Biochemist: The target is a thioredoxin family protein from Myxococcia: MAHTIDILFFDGCPHVERARRVVRLAIAWAGVAEPVAIREIRVADDGEARSRRFLGSPTVRVDDCDVDATGGRRDDFGIQCRIYETDGRLVPAPPVEWIVAALCRQVVRSCARP

The starting nanobody, numbered sequentially, is: QVQLVESGGGSVQAGGSLRLSCAASGYTLSTYIMGWFRQAPGKEREGVAALLVGDDITYYADSVKGRFTVSLDNAKNTVYLQMNSLKPEDTALYYCAAFPPEKDKKVGLRDFDYWGQGTQVTVSA

Predicted structure:
Amino acid sequence: MAHTIDILFFDGCPHVERARRVVRLAIAWAGVAEPVAIREIRVADDGEARSRRFLGSPTVRVDDCDVDATGGRRDDFGIQCRIYETDGRLVPAPPVEWIVAALCRQVVRSCARP
Amino acid sequence: QVQLVESGGGSVQAGGSLRLSCAASGYTLSTYIMGWFRQAPGKEREGVAALLVGDDITYYADSVKGRFTVSLDNAKNTVYLQMNSLKPEDTALYYCAAFPPEKDKKVGLRDFDYWGQGTQVTVSA
């Protein structure tokens, strides 16, 4: 039941630290028994953004699945800021509740890969 | 070195309100994650509310949403938990916890470095 959380970002994104903090809270809140591996992945240019299916910074994946359920329908990959919509609000990092939900799911790895 | 001191617990009738306080000393909380947890007899400890200090992001257990509010007073370095519309099932020992602002390469989160000693909340029918 070990999880991996990936934080994908571009250099200079002002919201990566917020993503780090919501990831830490989600892990603490979920109370997972095993250590969670956290990987920070720098996306250097638009070519790499396309190959990694990077919709913008920050992107958070739990076990290779984007925590934003609507992310799989998008293909606007690029070196850009990513804005999330939750409860009618726009926020610059995934809401913590999406990450908690991902950590608590019994997950089959079915998310699309590049 | 952070020390956390809870206060504000007590006995109240159902429907009542209490405000818990968690005073922190030793460090500025600006980059910490602060959480409230509770444990009823014979049950596992559970998260109640959390605050990402500095980002003003809050998160609540479903069982307390709309009734509990977590907030921060920077001047007093104190985190509050306002508990309204209390129910008997809210009876528990309530703990404040602080998560250090570390790089995320460390192991899981079973070992928060800073916990208060707890304050009892008892809600009678």

Structural biologist: All structures and binding effects here are computed predictions, not measurements.

Biochemist: Does the binder mutation L52R/G54S make the association less stable?

Structural biologist: Yes, it is predicted to be far less stable. In the starting design, our reference, CDR2's Leu52 rests against target Arg21, Val22 and Leu25, while Gly54 grazes Arg21. The mutant has no reliable pose. Arginine may suit that partly greasy, positive patch poorly, but neither mutation is isolated.

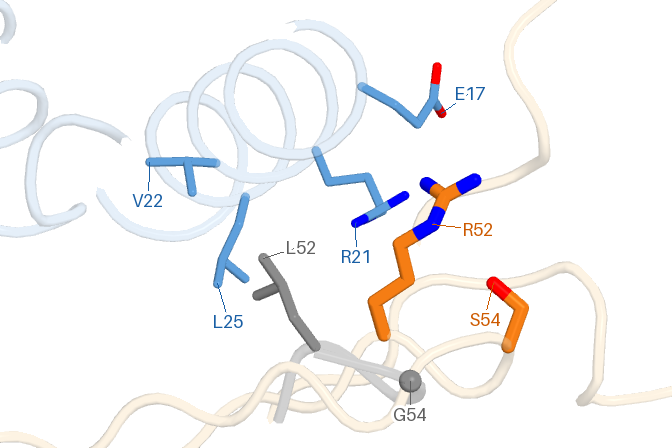
L52R/G54S near target Arg21, Val22 and Leu25, with old side chains gray, new ones orange and target residues blue. Only one of the repeated predictions is pictured each time, with dashes for its possible hydrogen bonds; some don't hold up in repeat predictions, and the text doesn't count them.

Biochemist: Should A50S go into affinity maturation?

Structural biologist: No; it undermines predicted binding. Either CDR2 residue contacts target Leu25 and Trp29, and binder Ala61 now reaches Trp29. A hydroxyl is probably unwelcome against these hydrophobic side chains.

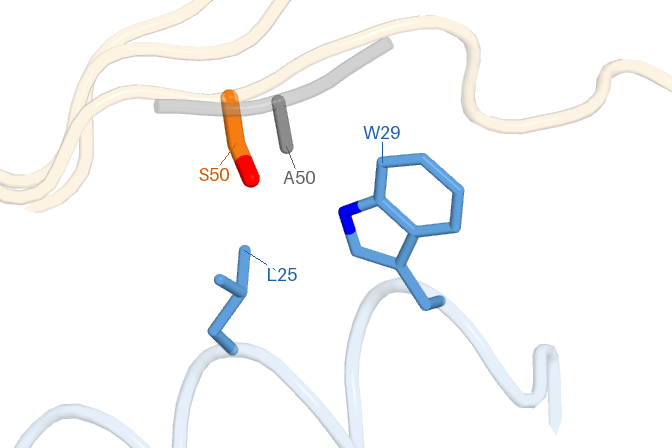
A50S beside target Leu25 and Trp29.

Biochemist: Is A50N/Y59F expected to keep, gain or lose binding?

Structural biologist: It is expected to lose binding. Binder Ala50 and Tyr59 both meet target Trp29 in the reference, but the mutant cannot be placed confidently, so its contacts offer no explanation.

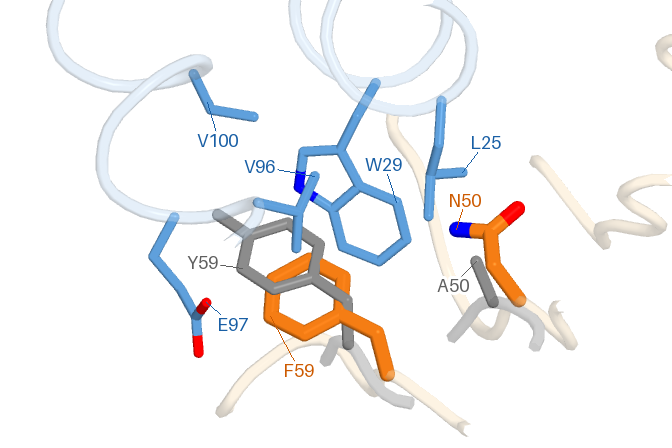
A50N/Y59F near target Leu25, Trp29 and Val96.

Biochemist: Would Y59F alone leave binding unaffected?

Structural biologist: Essentially, yes, in the model. The pose shifts, but this CDR2 ring still meets target Trp29, Val96 and Glu97. Its hydroxyl seems dispensable, which points to A50N for the previous loss. Tyr59 stays.

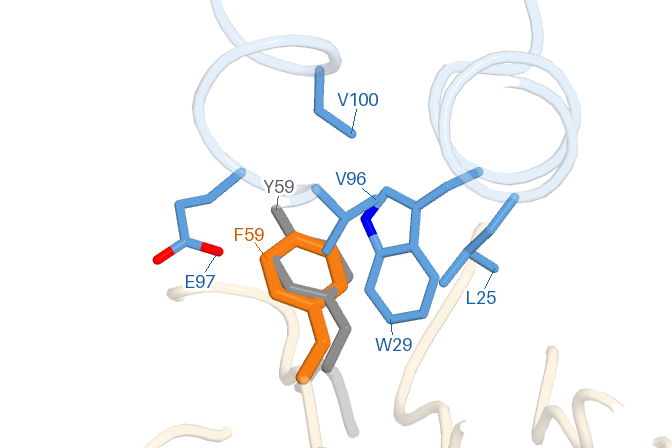
Y59F beside target Trp29, Val96 and Glu97.

Biochemist: Does D55H compromise recognition?

Structural biologist: No, predicted recognition is about the same. CDR2 trades a salt bridge to target Arg21 for packing against Glu17, Arg18 and Arg21, perhaps an even exchange. The reference keeps Asp55.

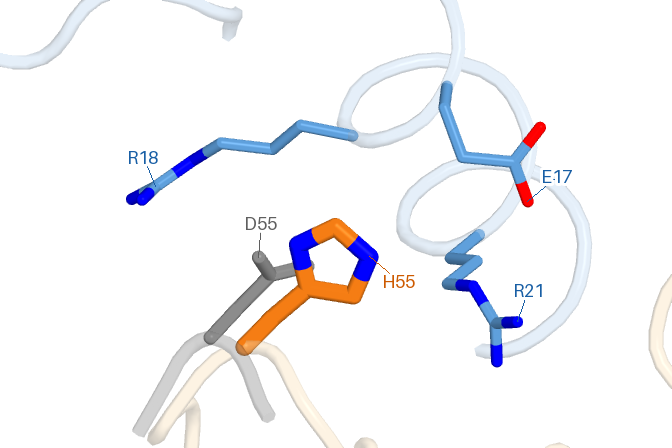
D55H beside target Glu17, Arg18 and Arg21.

Biochemist: Does G54R make the association less stable?

Structural biologist: No, predicted stability rises, and this becomes the reference. Where glycine hardly reaches target Arg21, the new arginine lies against it. Binder Asp55 gains contact with target Arg18, while binder Thr31 and Tyr32 lose backbone hydrogen bonds to Arg21. Added packing may outweigh those losses and the like charges.

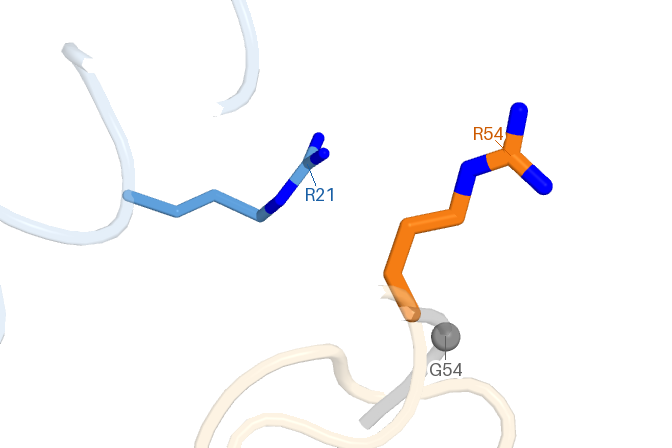
G54R beside target Arg21.

Biochemist: Should Y32E/I57D go into affinity maturation?

Structural biologist: It is optional; predicted binding holds, and the reference stands. CDR1 position 32 has no lasting contact either way. CDR2 position 57 swaps packing against target Arg18 for salt bridges with Arg18 and Arg89, which may only repay the cost of shedding water.

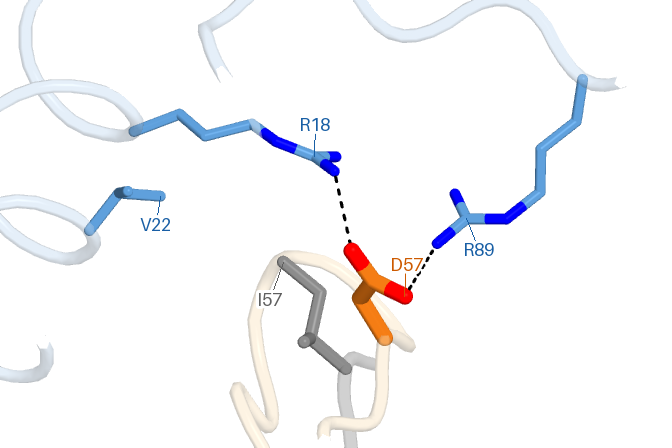
I57D near target Arg18, Val22 and Arg89.

Biochemist: Would L52F/G108L keep, gain or lose binding?

Structural biologist: A large loss is predicted. Binder Phe52 retains leucine's three partners, CDR3's Leu108, like glycine, only skims the target around Pro35, and binder Tyr59 loses target Val100. The ring may fit poorly, though either mutation could be responsible.

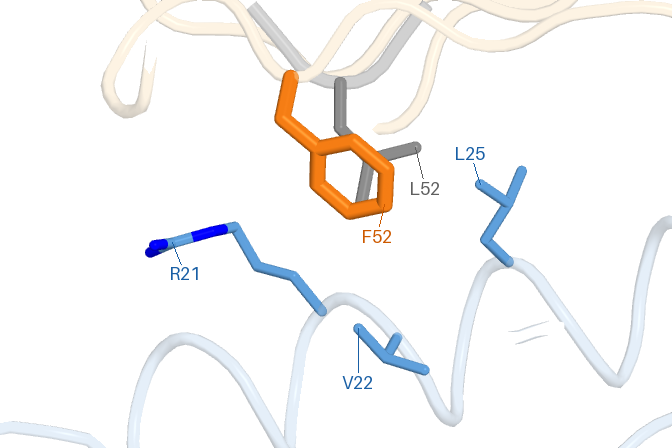
L52F beside target Arg21, Val22 and Leu25.

Biochemist: Is it true that E102R leaves binding unaffected?

Structural biologist: No, predicted binding drops. CDR3's Glu102 has no persistent contact, whereas arginine presses against target Arg24. Here repulsion plausibly outweighs packing.

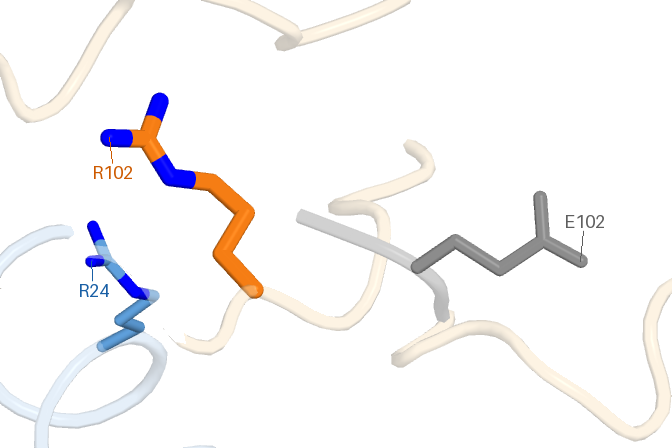
E102R beside target Arg24, with the old binder overlaid on the new pose.

Biochemist: Does Y59L/V107S compromise recognition?

Structural biologist: No, modelled recognition improves, and both mutations join the reference. Binder Leu59 keeps target Trp29, Val96 and Glu97 and trades Val100 for Leu25. CDR3 position 107 loses a glancing contact with target Val36, and some packing disappears elsewhere. Leucine may fit the hydrophobic patch better, but the pair shares the credit.

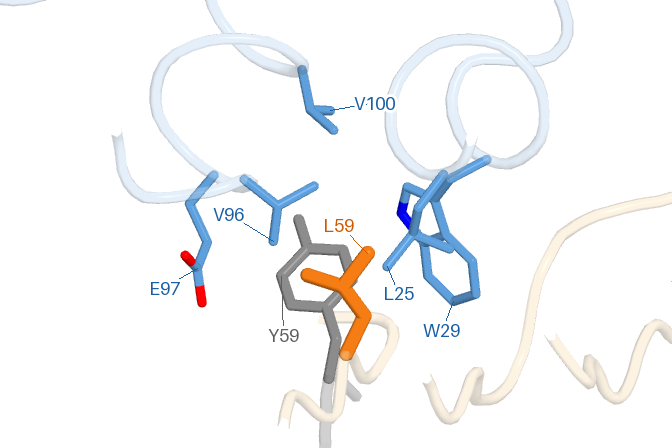
Y59L among target Leu25, Trp29, Val96 and Val100.

Biochemist: Does L52E/D111E destabilize the association?

Structural biologist: Yes, computed stability falls. Binder position 52 still meets target Arg21 and Leu25, while CDR3 position 111 remains without a steady partner. Placing a charge against Leu25 is one possible cost.

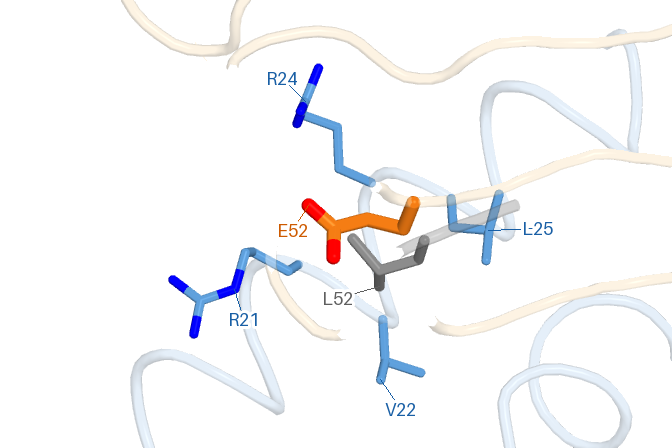
L52E near target Arg21 and Leu25.

Biochemist: Does D104E belong in affinity maturation?

Structural biologist: It is optional; modelled binding is about unchanged. This CDR3 position loses a backbone hydrogen bond to target Arg24 that apparently matters little. The reference keeps Asp104.

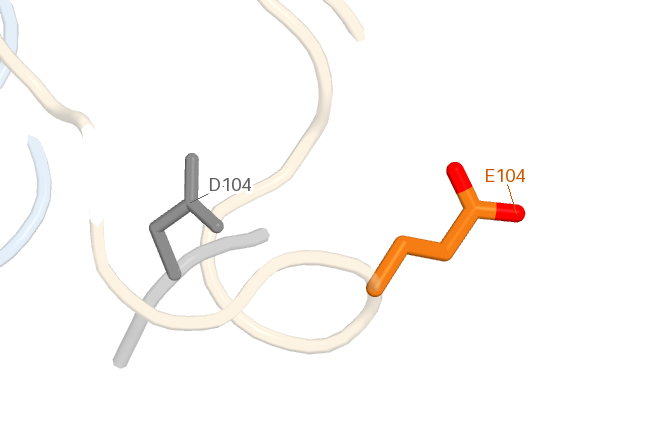
D104E, with the old binder overlaid on the new pose and no target residue close enough to draw.

Biochemist: Is I33T expected to keep, gain or lose binding?

Structural biologist: It is expected to keep it. This CDR1 position lets go of target Arg24 but holds Leu25, while binder Glu102 picks up target Arg21, perhaps compensating. Ile33 stays.

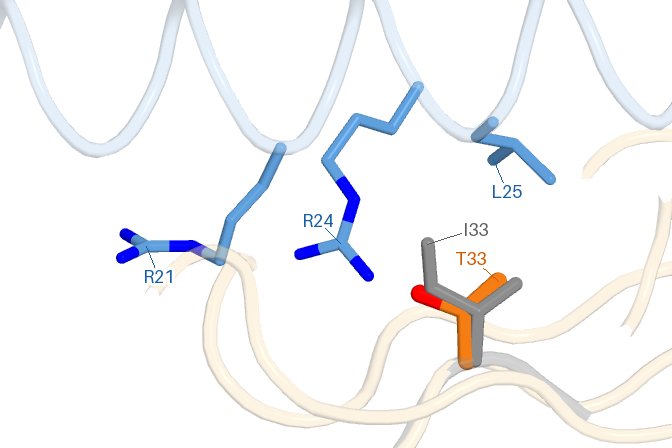
I33T beside target Arg21, Arg24 and Leu25.

Biochemist: Would A50Y leave binding unaffected?

Structural biologist: No, predicted binding drops sharply. Alanine touches only target Trp29; tyrosine adds Leu25, Ala28 and a hydrogen bond to Ala28's backbone. More contacts need not mean a better fit. Considering serine too, I infer that this position prefers something both small and nonpolar.

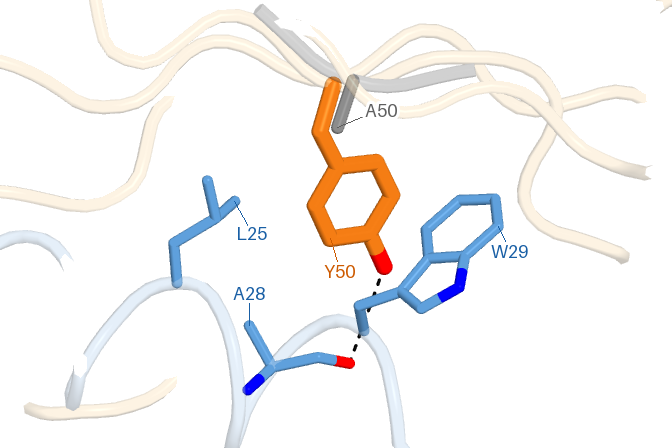
A50Y beside target Leu25, Ala28 and Trp29.

Biochemist: Does D111A compromise recognition?

Structural biologist: No, predicted recognition improves, giving a new reference. Aspartate has no steady partner, but alanine settles against target Ala28. Binder Leu52 and Ile57 also gain target Val22 and Val96, respectively. A methyl group probably suits this nonpolar spot better than a carboxylate.

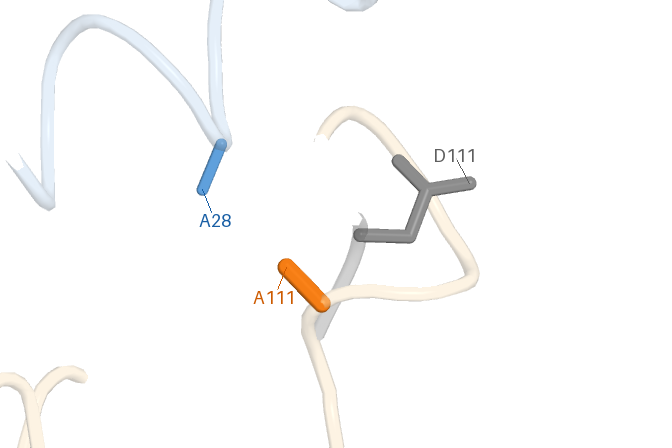
D111A beside target Ala28.

Biochemist: Does the reversion L59Y make the association less stable?

Structural biologist: Yes, far less stable in the model. Tyrosine regains target Val100 but loses Leu25, the pose moves, and binder Ile57, Phe99 and Pro101 lose packing. This isolates leucine's value in the present reference, perhaps a matter of shape, since the two aromatic residues fare alike earlier.

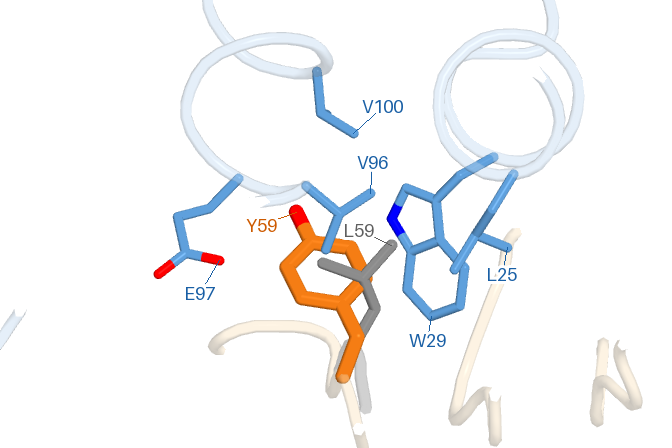
L59Y among target Leu25, Trp29, Val96 and Val100.

Biochemist: Should R54G/K105G go into affinity maturation?

Structural biologist: No; predicted binding suffers greatly. Binder position 54 loses target Arg21, CDR3 position 105 keeps only target Ile38 among its faint contacts, and the pose shifts. That agrees with the gain from G54R, although K105G may contribute.

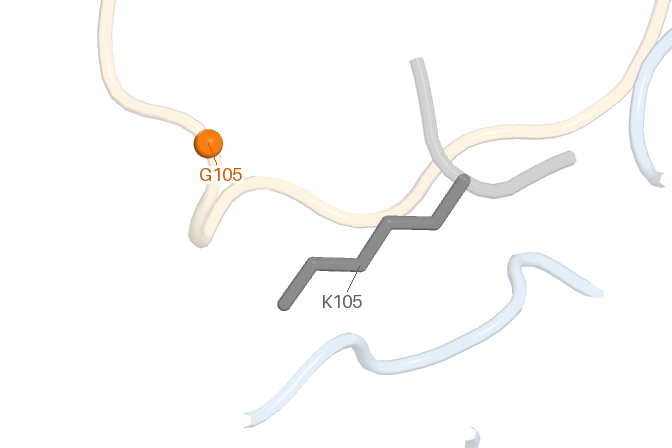
K105G, with the old binder overlaid on the new pose and no target residue close enough to draw.

Biochemist: Would A50L/D104G keep, gain or lose binding?

Structural biologist: It is predicted to lose binding. Binder Leu50 reaches beyond target Trp29 to Leu25 and Ala28, while position 104 only brushes target Arg24 either way. Crowding at position 50 would fit the tyrosine result, but is not isolated here.

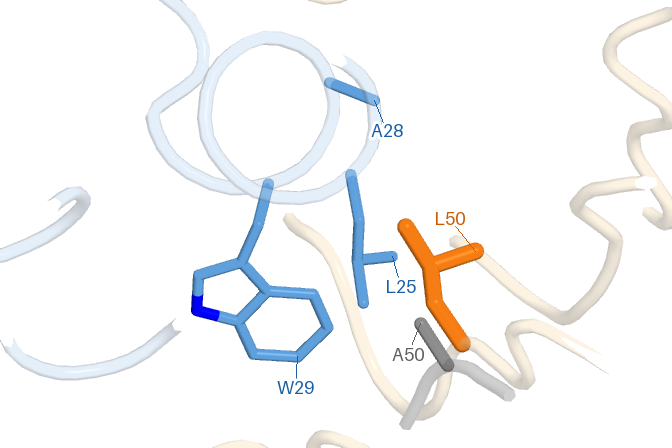
A50L beside target Leu25, Ala28 and Trp29.

Biochemist: Is it true that L52M/S107Y leaves binding unaffected?

Structural biologist: No, computed binding drops. Methionine keeps target Arg21 and Val22 and adds Leu25. In this reference, binder Ser107 hydrogen-bonds to the backbone of target Ile27 and Val32; tyrosine instead lies against target Arg24 and Ile38. Losing those bonds may hurt, though either mutation could matter.

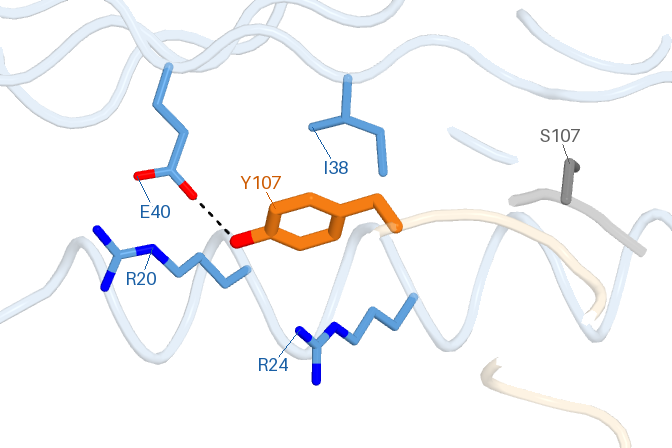
S107Y near target Arg24 and Ile38, with the old binder overlaid on the new pose.

Biochemist: Which design is best overall?

Structural biologist: G54R/Y59L/V107S/D111A, which has a confidently modelled interface and is predicted to bind far better than the start: QVQLVESGGGSVQAGGSLRLSCAASGYTLSTYIMGWFRQAPGKEREGVAALLVRDDITLYADSVKGRFTVSLDNAKNTVYLQMNSLKPEDTALYYCAAFPPEKDKKSGLRAFDYWGQGTQVTVSA

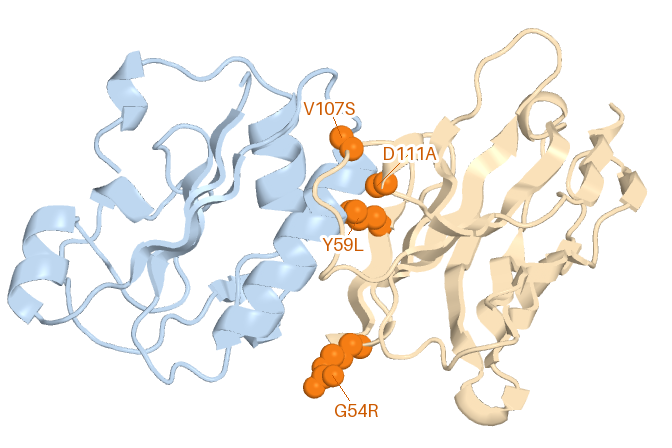
The final complex, with the target pale blue, the binder pale orange and the changed side chains as orange spheres.

Biochemist: What does this target want from a binder?

Structural biologist: The predictions favor compact hydrophobic side chains against its helices. In CDR2, that means Leu59 against target Leu25, Trp29 and Val96, Ala50 against Trp29, and probably Leu52 against Arg21 and Val22, though its replacements always come paired with another mutation. Binder Arg54 supplies a long side chain against target Arg21, while position 55 accepts aspartate or histidine.

In CDR3, they favor a small, uncharged Ala111, joining Phe99 and Phe112 around target Ala28, and possibly a small hydrogen-bonding residue at 107. They argue against polar or bulky residues at binder position 50, glycine at 54, tyrosine at 59 and arginine at 102. Extra contacts or salt bridges alone do not ensure better predicted binding.